Substitutions in an antibody Fv directed at an AMP-binding enzyme

The target is an AMP-binding enzyme, or possibly one domain of it: MIITSGYRVSPQEVEGAIADHPAVADAAVIGVPDDERGTVPKAFVVTTDEDRQTPELKERIGDRVKDGLAPYEYPRTIEFVDELPKTSTGKVRRQTLRERAGITDS

The starting Fv, with each chain numbered sequentially, is: VH: EVQLVESGGGLVQPGGSLRLSCAASGFTVSDYQMHWVRQSPGKGLEWVARIAQRFGITRYADSVKGRFTISADTSKNTAYLQMNSLRAEDTAIYYCSRTRGGGDPALAYWGQGTLVTVSS VL: DIQMTQSPILLSASVGDRVTITCRASQDVDDYLAWYQQRTNGSPRLLIYSASTLQSGVPSRFSGSRSGTDFTLTISSLQPEDIADYYCQQQWSDVYTFGAGTKVEIK

A model of the two together, with the target as the first chain:
């Protein structure tokens, strides 16, 4: 659960919207610190075609997702990754993504 | 050309049910957020519900939660509002609307509205 | 829910006047604020989206601006066809709240 500007954001709902895009093979969403809103969503996206990880594709994925979500749910950033860190049962290792984003838990 | 045509309004008794339809043309309903907005006689606009069918997302105003259900059928290119447990305060013109798109949530396209009257 | 406080409720002005309508959001909505016009017996019509961007086909005498949570719709020179009700709408949260509306009339 991500809290942004006092609103609850379901990472699963945002991930589902991102994963609906035909260029997206997999997606994971975590909360990252933000000076204005406390925490904002950040998406890590695995594309179906690794050779086309361009700023333009990032924008198209973002625009597609924005047409389904409320603005407070919009991923503030989208980062392309080659693969998501997963457990042996296929669950995303979210702590690994937090470390990649530079988040140091107390 | 984008067009939205609402239908299904009418007179209904309190506690009754009614289903509104919004027939769409010029676009596919699953590609955009679809909204219902109502306006009571002599009053302002009140947002009622939205659906992003492709993503399985629905949202409702507190005043209608648990009583109204928004849905869409892509094969008929139509959005619906199922209204149950109707009350006198639900009396309004109901507009169907589609967002502008392109990542902007503003409501750029509107139908003509359909009148729902809830009265004994 | 985010409350949208719209003022004035009624605005009487002469043809050619500069007219200003204000909406204040109860919390930050970024630029996710739209303005609509509704003429008598008509459906709403989008005028401004993203706080300040003019919708295609809307006359350039209409403009929108934002200062923090305060949003303004301006008609630079009021025309007779601008007699209508005007609504702001925030589109930031799950529920897309409208302001109460402003009736614009010619005095």
């Amino acid at each position: 659960m991500i809290i942004t500007s006092g609103y609850r954001v379901s990472p699963q709902e945002v991930e589902g919207a991102i994963a609906d895009h035909p260029a997206v093979a997999d997606a994971a969403v975590i909360g990252v610190p933000d000076d204005e809103r406390g925490t904002v969503p950040k998406a890590f996206v695995v594309t179906t075609d690794e050779d086309r990880q361009t700023p333009e594709l990032k924008e198209r994925i973002g625009d597609r997702v924005k047409d389904g979500l409320a603005p407070y749910e919009y991923p503030r950033t989208i980062e392309f990754v080659d693969e998501l860190p997963k457990t042996s049962t296929g669950k995303v290792r979210r702590q690994t993504l937090r470390e990649r984003a530079g988040i140091t838990d107390s | 050309e984008v067009q939205l045509v609402e239908s299904g309004g009418g007179l209904v008794q309190p506690g009754g049910s009614l289903r509104l339809s919004c027939a769409a043309s010029g676009f596919t309903v699953s590609d955009y957020q679809m909204h219902w907005v109502r306006q009571s006689p002599g009053k302002g606009l009140e947002w009622v519900a939205r659906i992003a069918q492709r993503f399985g997302i629905t949202r409702y105003a507190d005043s209608v939660k648990g009583r109204f259900t928004i849905s869409a059928d892509t094969s008929k290119n139509t959005a619906y509002l199922q209204m149950n447990s109707l009350r006198a305060e639900d009396t309004a013109i109901y507009y169907c609307s589609r967002t502008r798109g392109g990542g902007d949530p503003a409501l750029a396209y509107w139908g003509q509205g359909t009148l729902v009257t809830v009265s004994s | 829910d985010i409350q949208m406080t719209q003022s004035p409720i009624l605005l009487s002005a002469s043809v050619g006047d500069r007219v200003t309508i204000t909406c204040r959001a109860s919390q930050d909505v970024d630029d996710y604020l739209a303005w609509y016009q509704q003429r008598t017996n008509g459906s709403p019509r989008l005028l401004i989206y993203s706080a300040s961007t003019l919708q295609s086909g809307v006359p350039s005498r209409f403009s929108g601006s934002r200062s923090g949570t305060d949003f303004t719709l301006t008609i630079s020179s009021l025309q007779p066809e601008d007699i209508a009700d005007y609504y702001c709408q925030q589109q930031w949260s799950d529920v897309y709240t409208f302001g109460a509306g402003t009736k614009v009339e010619i005095k």

All structures and effects on binding described here are computed, not measured.

The first step changes light-chain D to G at position 30, where the aspartate forms a salt bridge with target R37. The substitution is predicted to reduce affinity. The variant has no reliable modelled pose, but losing the charge opposite R37 is a plausible cause. The starting design remains the template, the best design so far, on which each step builds.

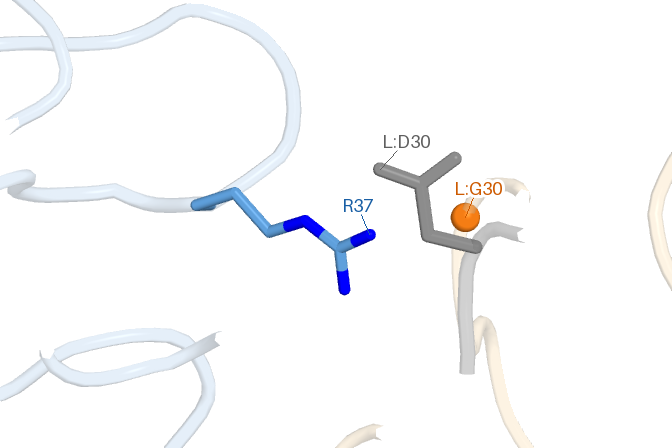
Light-chain D to G at position 30 beside target R37, with the old side chain gray, the new one orange and target residues blue. Each close-up shows one of several predicted models, with close polar atoms joined by dashes; the discussion ignores those that don't recur across predictions.

Step 2 combines heavy-chain A to S at position 52, light-chain D to E at position 30 and light-chain Y to E at position 96. A52 rests against target G68, D30 pairs with target R37, and Y96 grazes target L69, A70 and P71. Once these are introduced, the predicted interaction strengthens, and all three enter the template. S52 stays against G68, and E96 makes no lasting contact. E30 bridges to both R37 and R76 of the target, probably through its longer reach, though this step cannot apportion the credit.

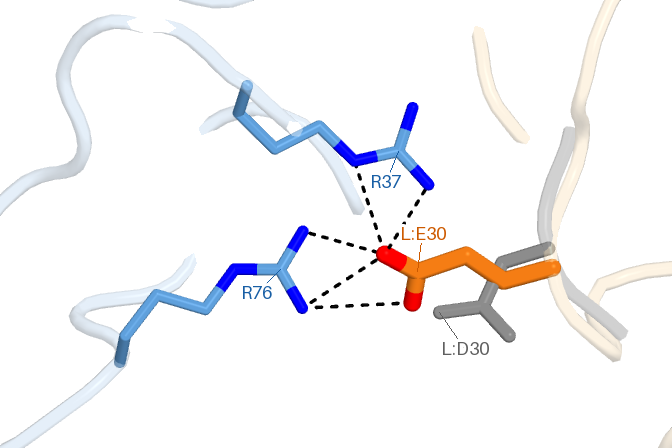
Light-chain D to E at position 30, with target R37 and R76.

Step 3 changes heavy-chain G to T at position 103 in CDR-H3, where the glycine backbone hydrogen-bonds to target D67. The modelled complex is less stable. T103 holds no steady contact with the target, suggesting that its branched side chain disturbs the loop's approach to D67.

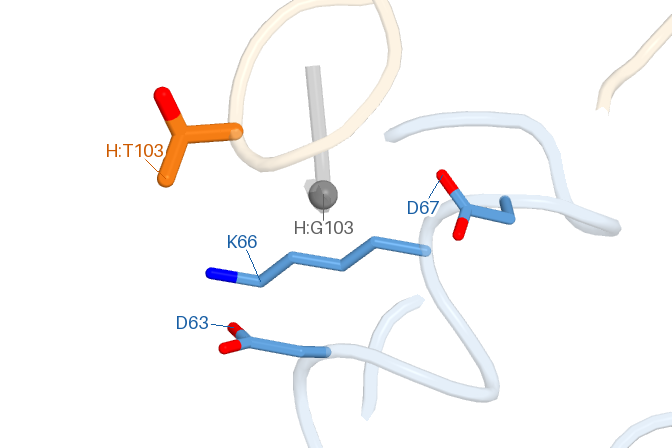
Heavy-chain G to T at position 103, with target D63, K66 and D67.

Step 4 takes heavy-chain S to N at position 52, the CDR-H2 residue lying against target G68. The substitution sharply reduces predicted affinity, and no trustworthy pose emerges. Glycine lets a partner come very close to the target's helix, so there may be room here only for something as small as alanine or serine.

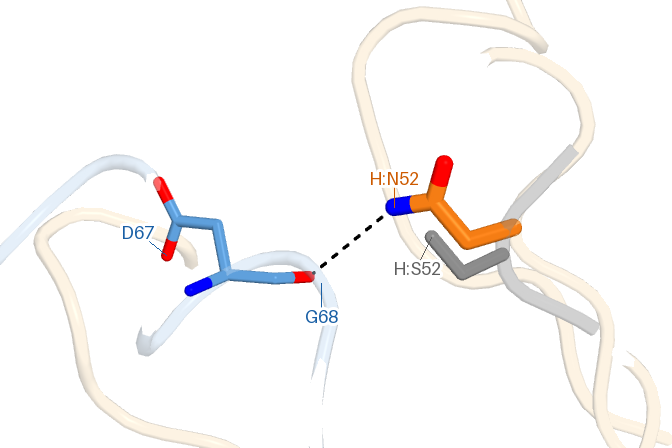
Heavy-chain S to N at position 52, with target D67 and G68.

Step 5 changes light-chain E to L at position 30, where the glutamate pairs with target R37 and R76. With leucine in place, the predicted interaction weakens. L30 still leans on R37, but both salt bridges are gone, and a new hydrogen bond from heavy-chain S52 to the target G68 backbone does not compensate. As in the first step, charge seems to be what matters.

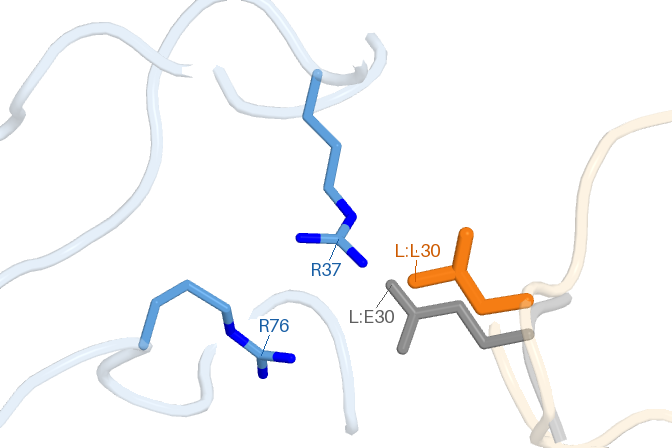
Light-chain E to L at position 30, with target R37 and R76.

Step 6 changes heavy-chain G to L at position 101, a CDR-H3 residue that only brushes target D67. The complex is predicted to be much less stable, with no dependable pose. So light a contact does not explain the loss, though the loop may need glycine's small size or flexibility.

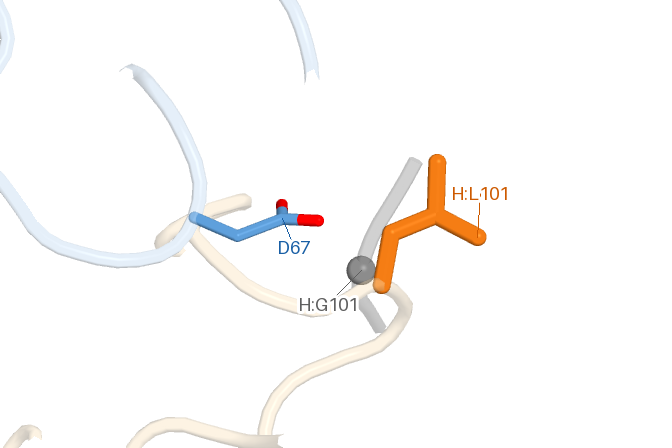
Heavy-chain G to L at position 101, overlaid on the template's pose beside target D67.

Step 7 changes light-chain D to H at position 28 in CDR-L1. The aspartate forms a salt bridge with target R37 but also lies near the like-charged target E36. The substitution lowers predicted affinity. H28 has no persistent target contact, so giving up the attraction to R37 apparently outweighs any relief from E36.

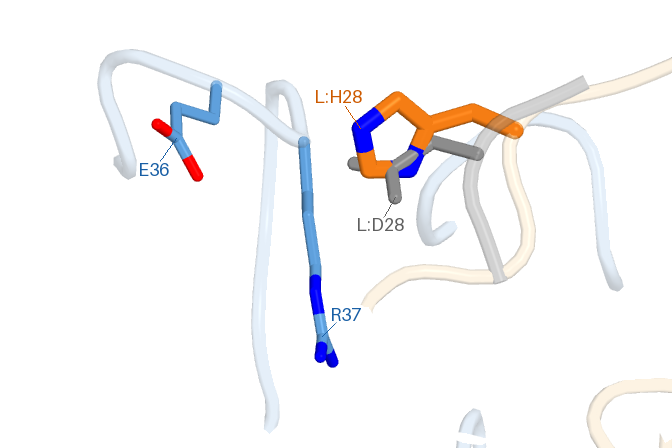
Light-chain D to H at position 28, with target E36 and R37.

Step 8 changes heavy-chain Q to L at position 33 in CDR-H1, where the glutamine hydrogen-bonds to the backbone of target L69. Once leucine is introduced, the modelled interaction strengthens, and this design becomes the template. L33 packs against target D67 and G68 and makes a backbone-to-backbone hydrogen bond with D67. Light-chain D28 and W92 also gain backbone hydrogen bonds, to target R37 and Y72 respectively. A nonpolar side chain covering the helix near G68 may seat the whole Fv better.

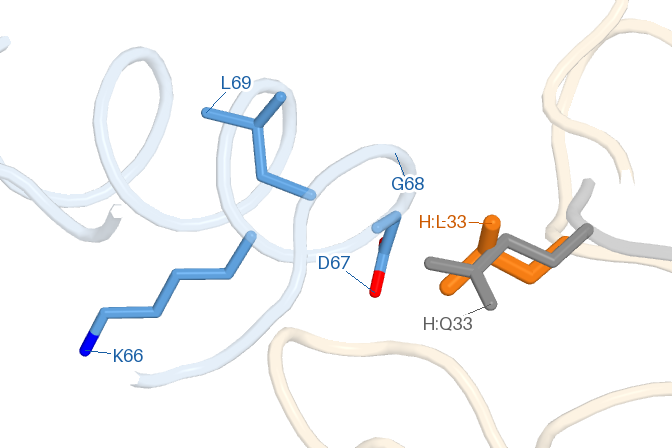
Heavy-chain Q to L at position 33, with target K66, D67, G68 and L69.

Step 9 combines heavy-chain I to F at position 57, heavy-chain G to L at position 101 and light-chain S to R at position 93. I57 lies against target E13, G101 skims target D67, and S93 rests on target Y7. The predicted complex is far less stable, and its pose is uncertain. L101 is the likeliest cause, given step 6, but the other substitutions could contribute.

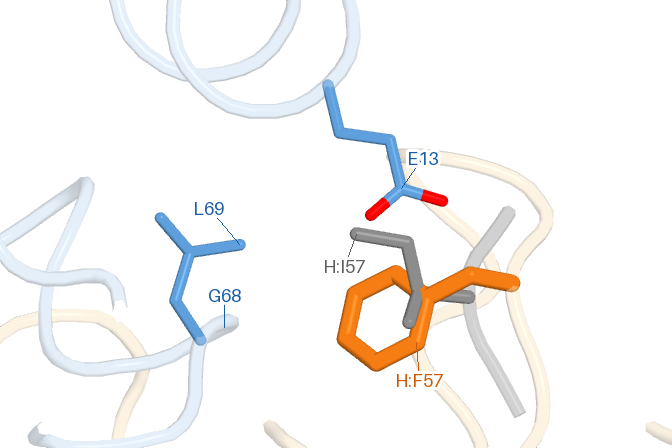
Heavy-chain I to F at position 57, overlaid on the template's pose with target E13, G68 and L69.

Step 10 changes heavy-chain S to W at position 52, again facing target G68. The substitution greatly reduces predicted affinity and leaves no credible pose. Polar asparagine and aromatic tryptophan fare alike here, which points to size as the constraint.

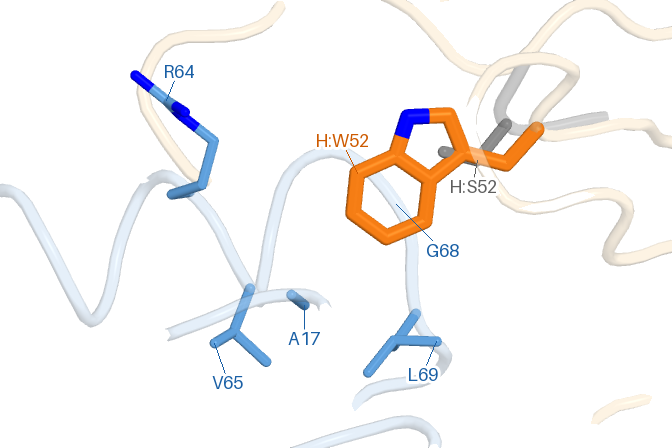
Heavy-chain S to W at position 52, with target A17, R64, V65, G68 and L69.

Step 11 combines heavy-chain Y to F at position 32, heavy-chain G to V at position 103 and light-chain Y to F at position 32. The heavy-chain tyrosine grazes target D67, G103 hydrogen-bonds to that same residue, and the light-chain tyrosine lies against target P71 and Y74. With these introduced, the predicted interaction weakens greatly, and the pose cannot be trusted. Valine is branched like the threonine of step 3, which makes it a suspect, but neither lost hydroxyl is tested alone.

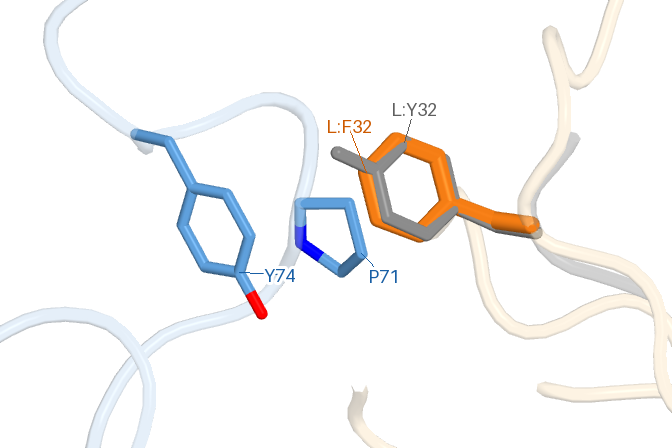
Light-chain Y to F at position 32, with target P71 and Y74.

Step 12 reverts light-chain E to Y at position 96, where the glutamate has no steady partner on the target. The modelled complex is about equally stable, so the template keeps E96. Y96 again only skims target L69, A70 and P71. The gain in step 2 therefore probably comes from heavy-chain S52, light-chain E30 or both.

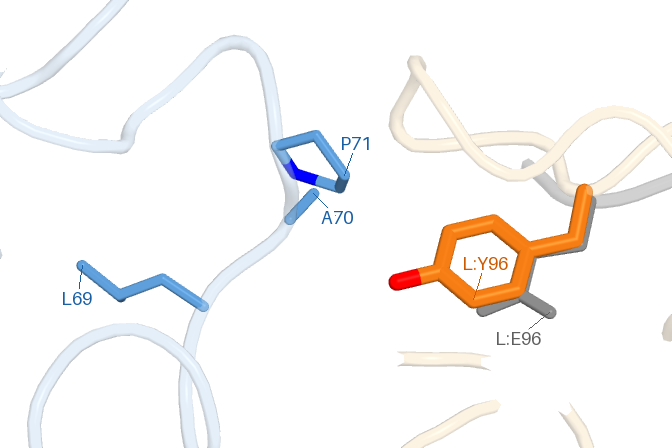
Light-chain E to Y at position 96, with target L69, A70 and P71.

Step 13 makes heavy-chain I to F at position 57 alone, replacing the side chain that lies against target E13. The substitution is essentially neutral for predicted affinity and is not kept. F57 touches target L69 as well as E13, and light-chain D94 reaches target Y7, without evident benefit. Phenylalanine is thus unlikely to explain step 9.

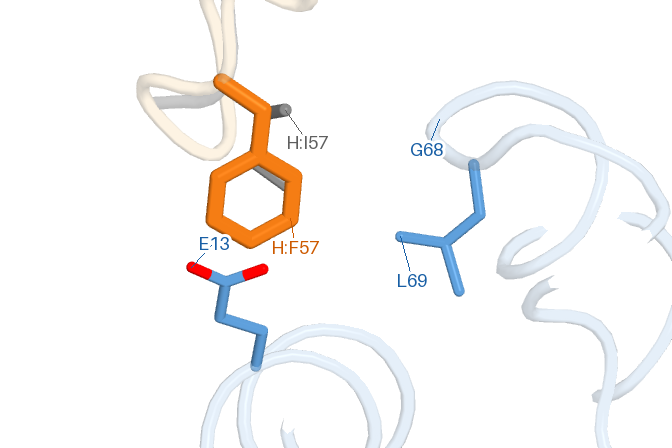
Heavy-chain I to F at position 57, with target E13, G68 and L69.

Step 14 changes heavy-chain I to L at position 57, at the same contact with target E13. The predicted interaction persists much as before, and isoleucine stays. L57 also rests on E13, so this position seems indifferent to the exact shape of a large nonpolar side chain.

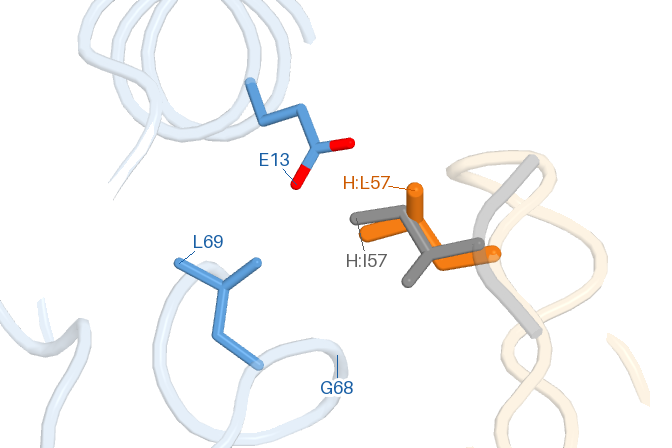
Heavy-chain I to L at position 57, with target E13, G68 and L69.

Step 15 changes light-chain D to P at position 94 in CDR-L3, where the aspartate lies against target Y72. The complex is predicted to be much more stable, and proline joins the template. P94 packs against both Y7 and Y72 of the target. Heavy-chain R59 gains a hydrogen bond to Y72 and heavy-chain P105 meets target P71, although light-chain D28 loses its salt bridge to R37. Proline likely suits the aromatic rings, stiffens the loop and removes a negative charge from the vicinity of target E73.

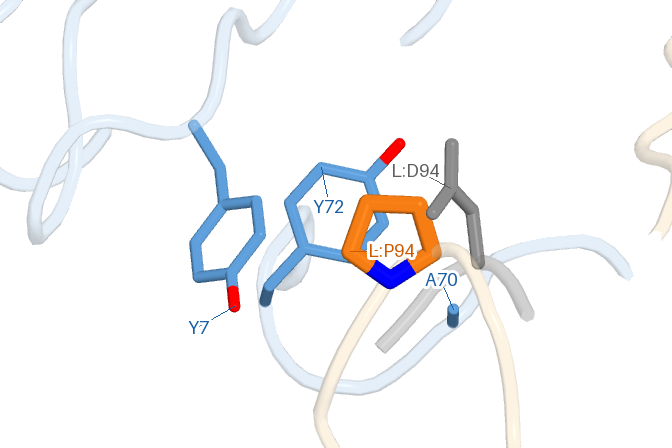
Light-chain D to P at position 94, with target Y7, A70 and Y72.

Step 16 combines heavy-chain L to V at position 33, heavy-chain G to N at position 103 and light-chain Y to V at position 32. L33 covers target D67 and G68, G103 hydrogen-bonds to D67, and Y32 lies against target P71 and Y74. Together the substitutions reduce predicted affinity. N103 keeps the backbone bond and adds contacts with target D63 and K66, but V33 retains only G68 and V32 only P71. Heavy-chain G102 and P105 also lose their hold on D67 and P71. Lost packing may outweigh the additions, though no single substitution can be blamed.

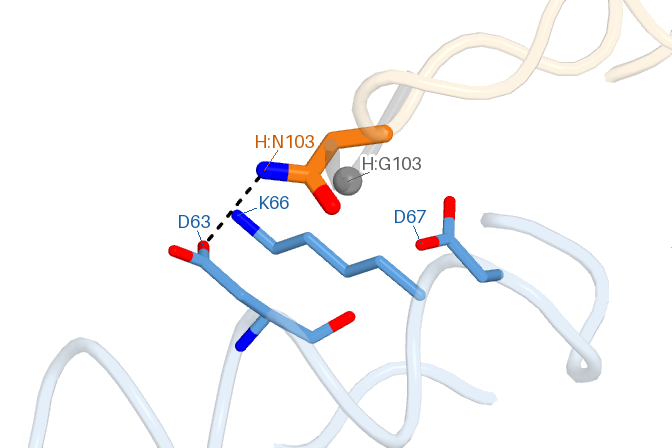
Heavy-chain G to N at position 103, with target D63, K66 and D67.

Step 17 changes heavy-chain L to K at position 33, where leucine packs against target D67 and G68 and bonds to the D67 backbone. Once lysine is introduced, the predicted interaction weakens markedly. K33 keeps the packing but hydrogen-bonds instead to the backbones of target K66 and L69, forming no salt bridge with D67. Heavy-chain I57, R59 and P105 lose contacts with target E13, Y72 and P71 respectively, despite some light-chain gains at target R37 and R76. Burying a charge here may be costly and may shift the heavy chain.

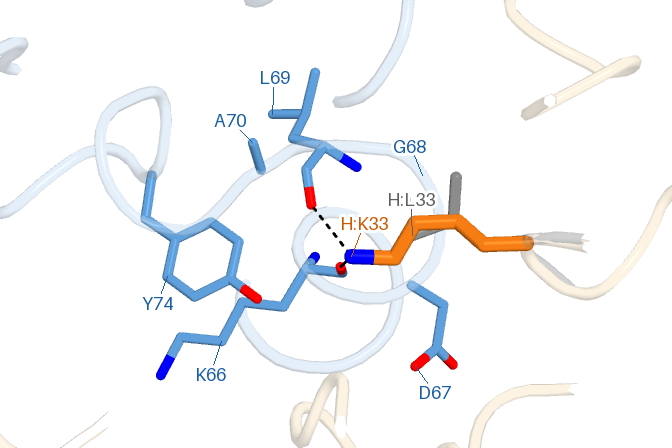
Heavy-chain L to K at position 33, with target K66, D67, G68, L69, A70 and Y74.

The best design overall is the template from step 15, predicted to bind far better than the start, with a confidently modelled interface. It carries heavy-chain L33 and S52 and light-chain E30, P94 and E96: VH: EVQLVESGGGLVQPGGSLRLSCAASGFTVSDYLMHWVRQSPGKGLEWVARISQRFGITRYADSVKGRFTISADTSKNTAYLQMNSLRAEDTAIYYCSRTRGGGDPALAYWGQGTLVTVSS VL: DIQMTQSPILLSASVGDRVTITCRASQDVEDYLAWYQQRTNGSPRLLIYSASTLQSGVPSRFSGSRSGTDFTLTISSLQPEDIADYYCQQQWSPVETFGAGTKVEIK

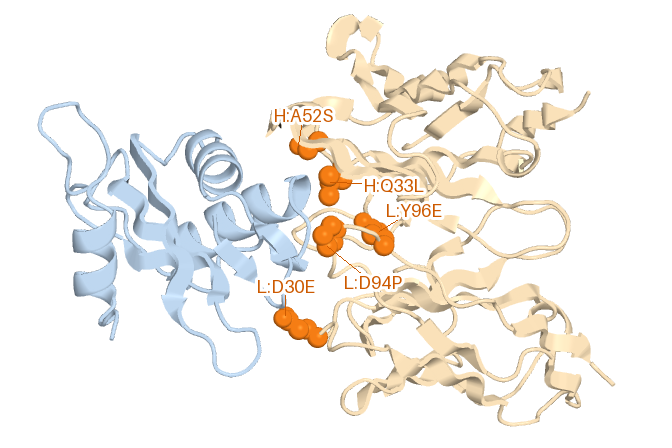
The whole final complex, with the target pale blue, the binder pale orange and the side chains that differ from the start as orange spheres.

Around target D67 and G68, the predictions favor a close fit: leucine over glutamine or lysine at heavy-chain 33, a small residue at heavy-chain 52, and glycine at heavy-chain 101 and 103. Opposite target R37 and R76 they favor acidic side chains, with glutamate at light-chain 30 and aspartate at light-chain 28. At target Y7, P71, Y72 and Y74 they favor rings, most clearly proline at light-chain 94, alongside light-chain W92 and Y32.

Heavy-chain R54, F55 and R59 also carry the modelled interface at target D20, A17, E13 and E73, but like light-chain W92 they are never varied. Heavy-chain 57 and light-chain 96 tolerate the alternatives tried. The predictions argue against bulk at heavy-chain 52 or 101, branching at heavy-chain 103, positive charge at heavy-chain 33, and removing the acidic side chains that face target R37.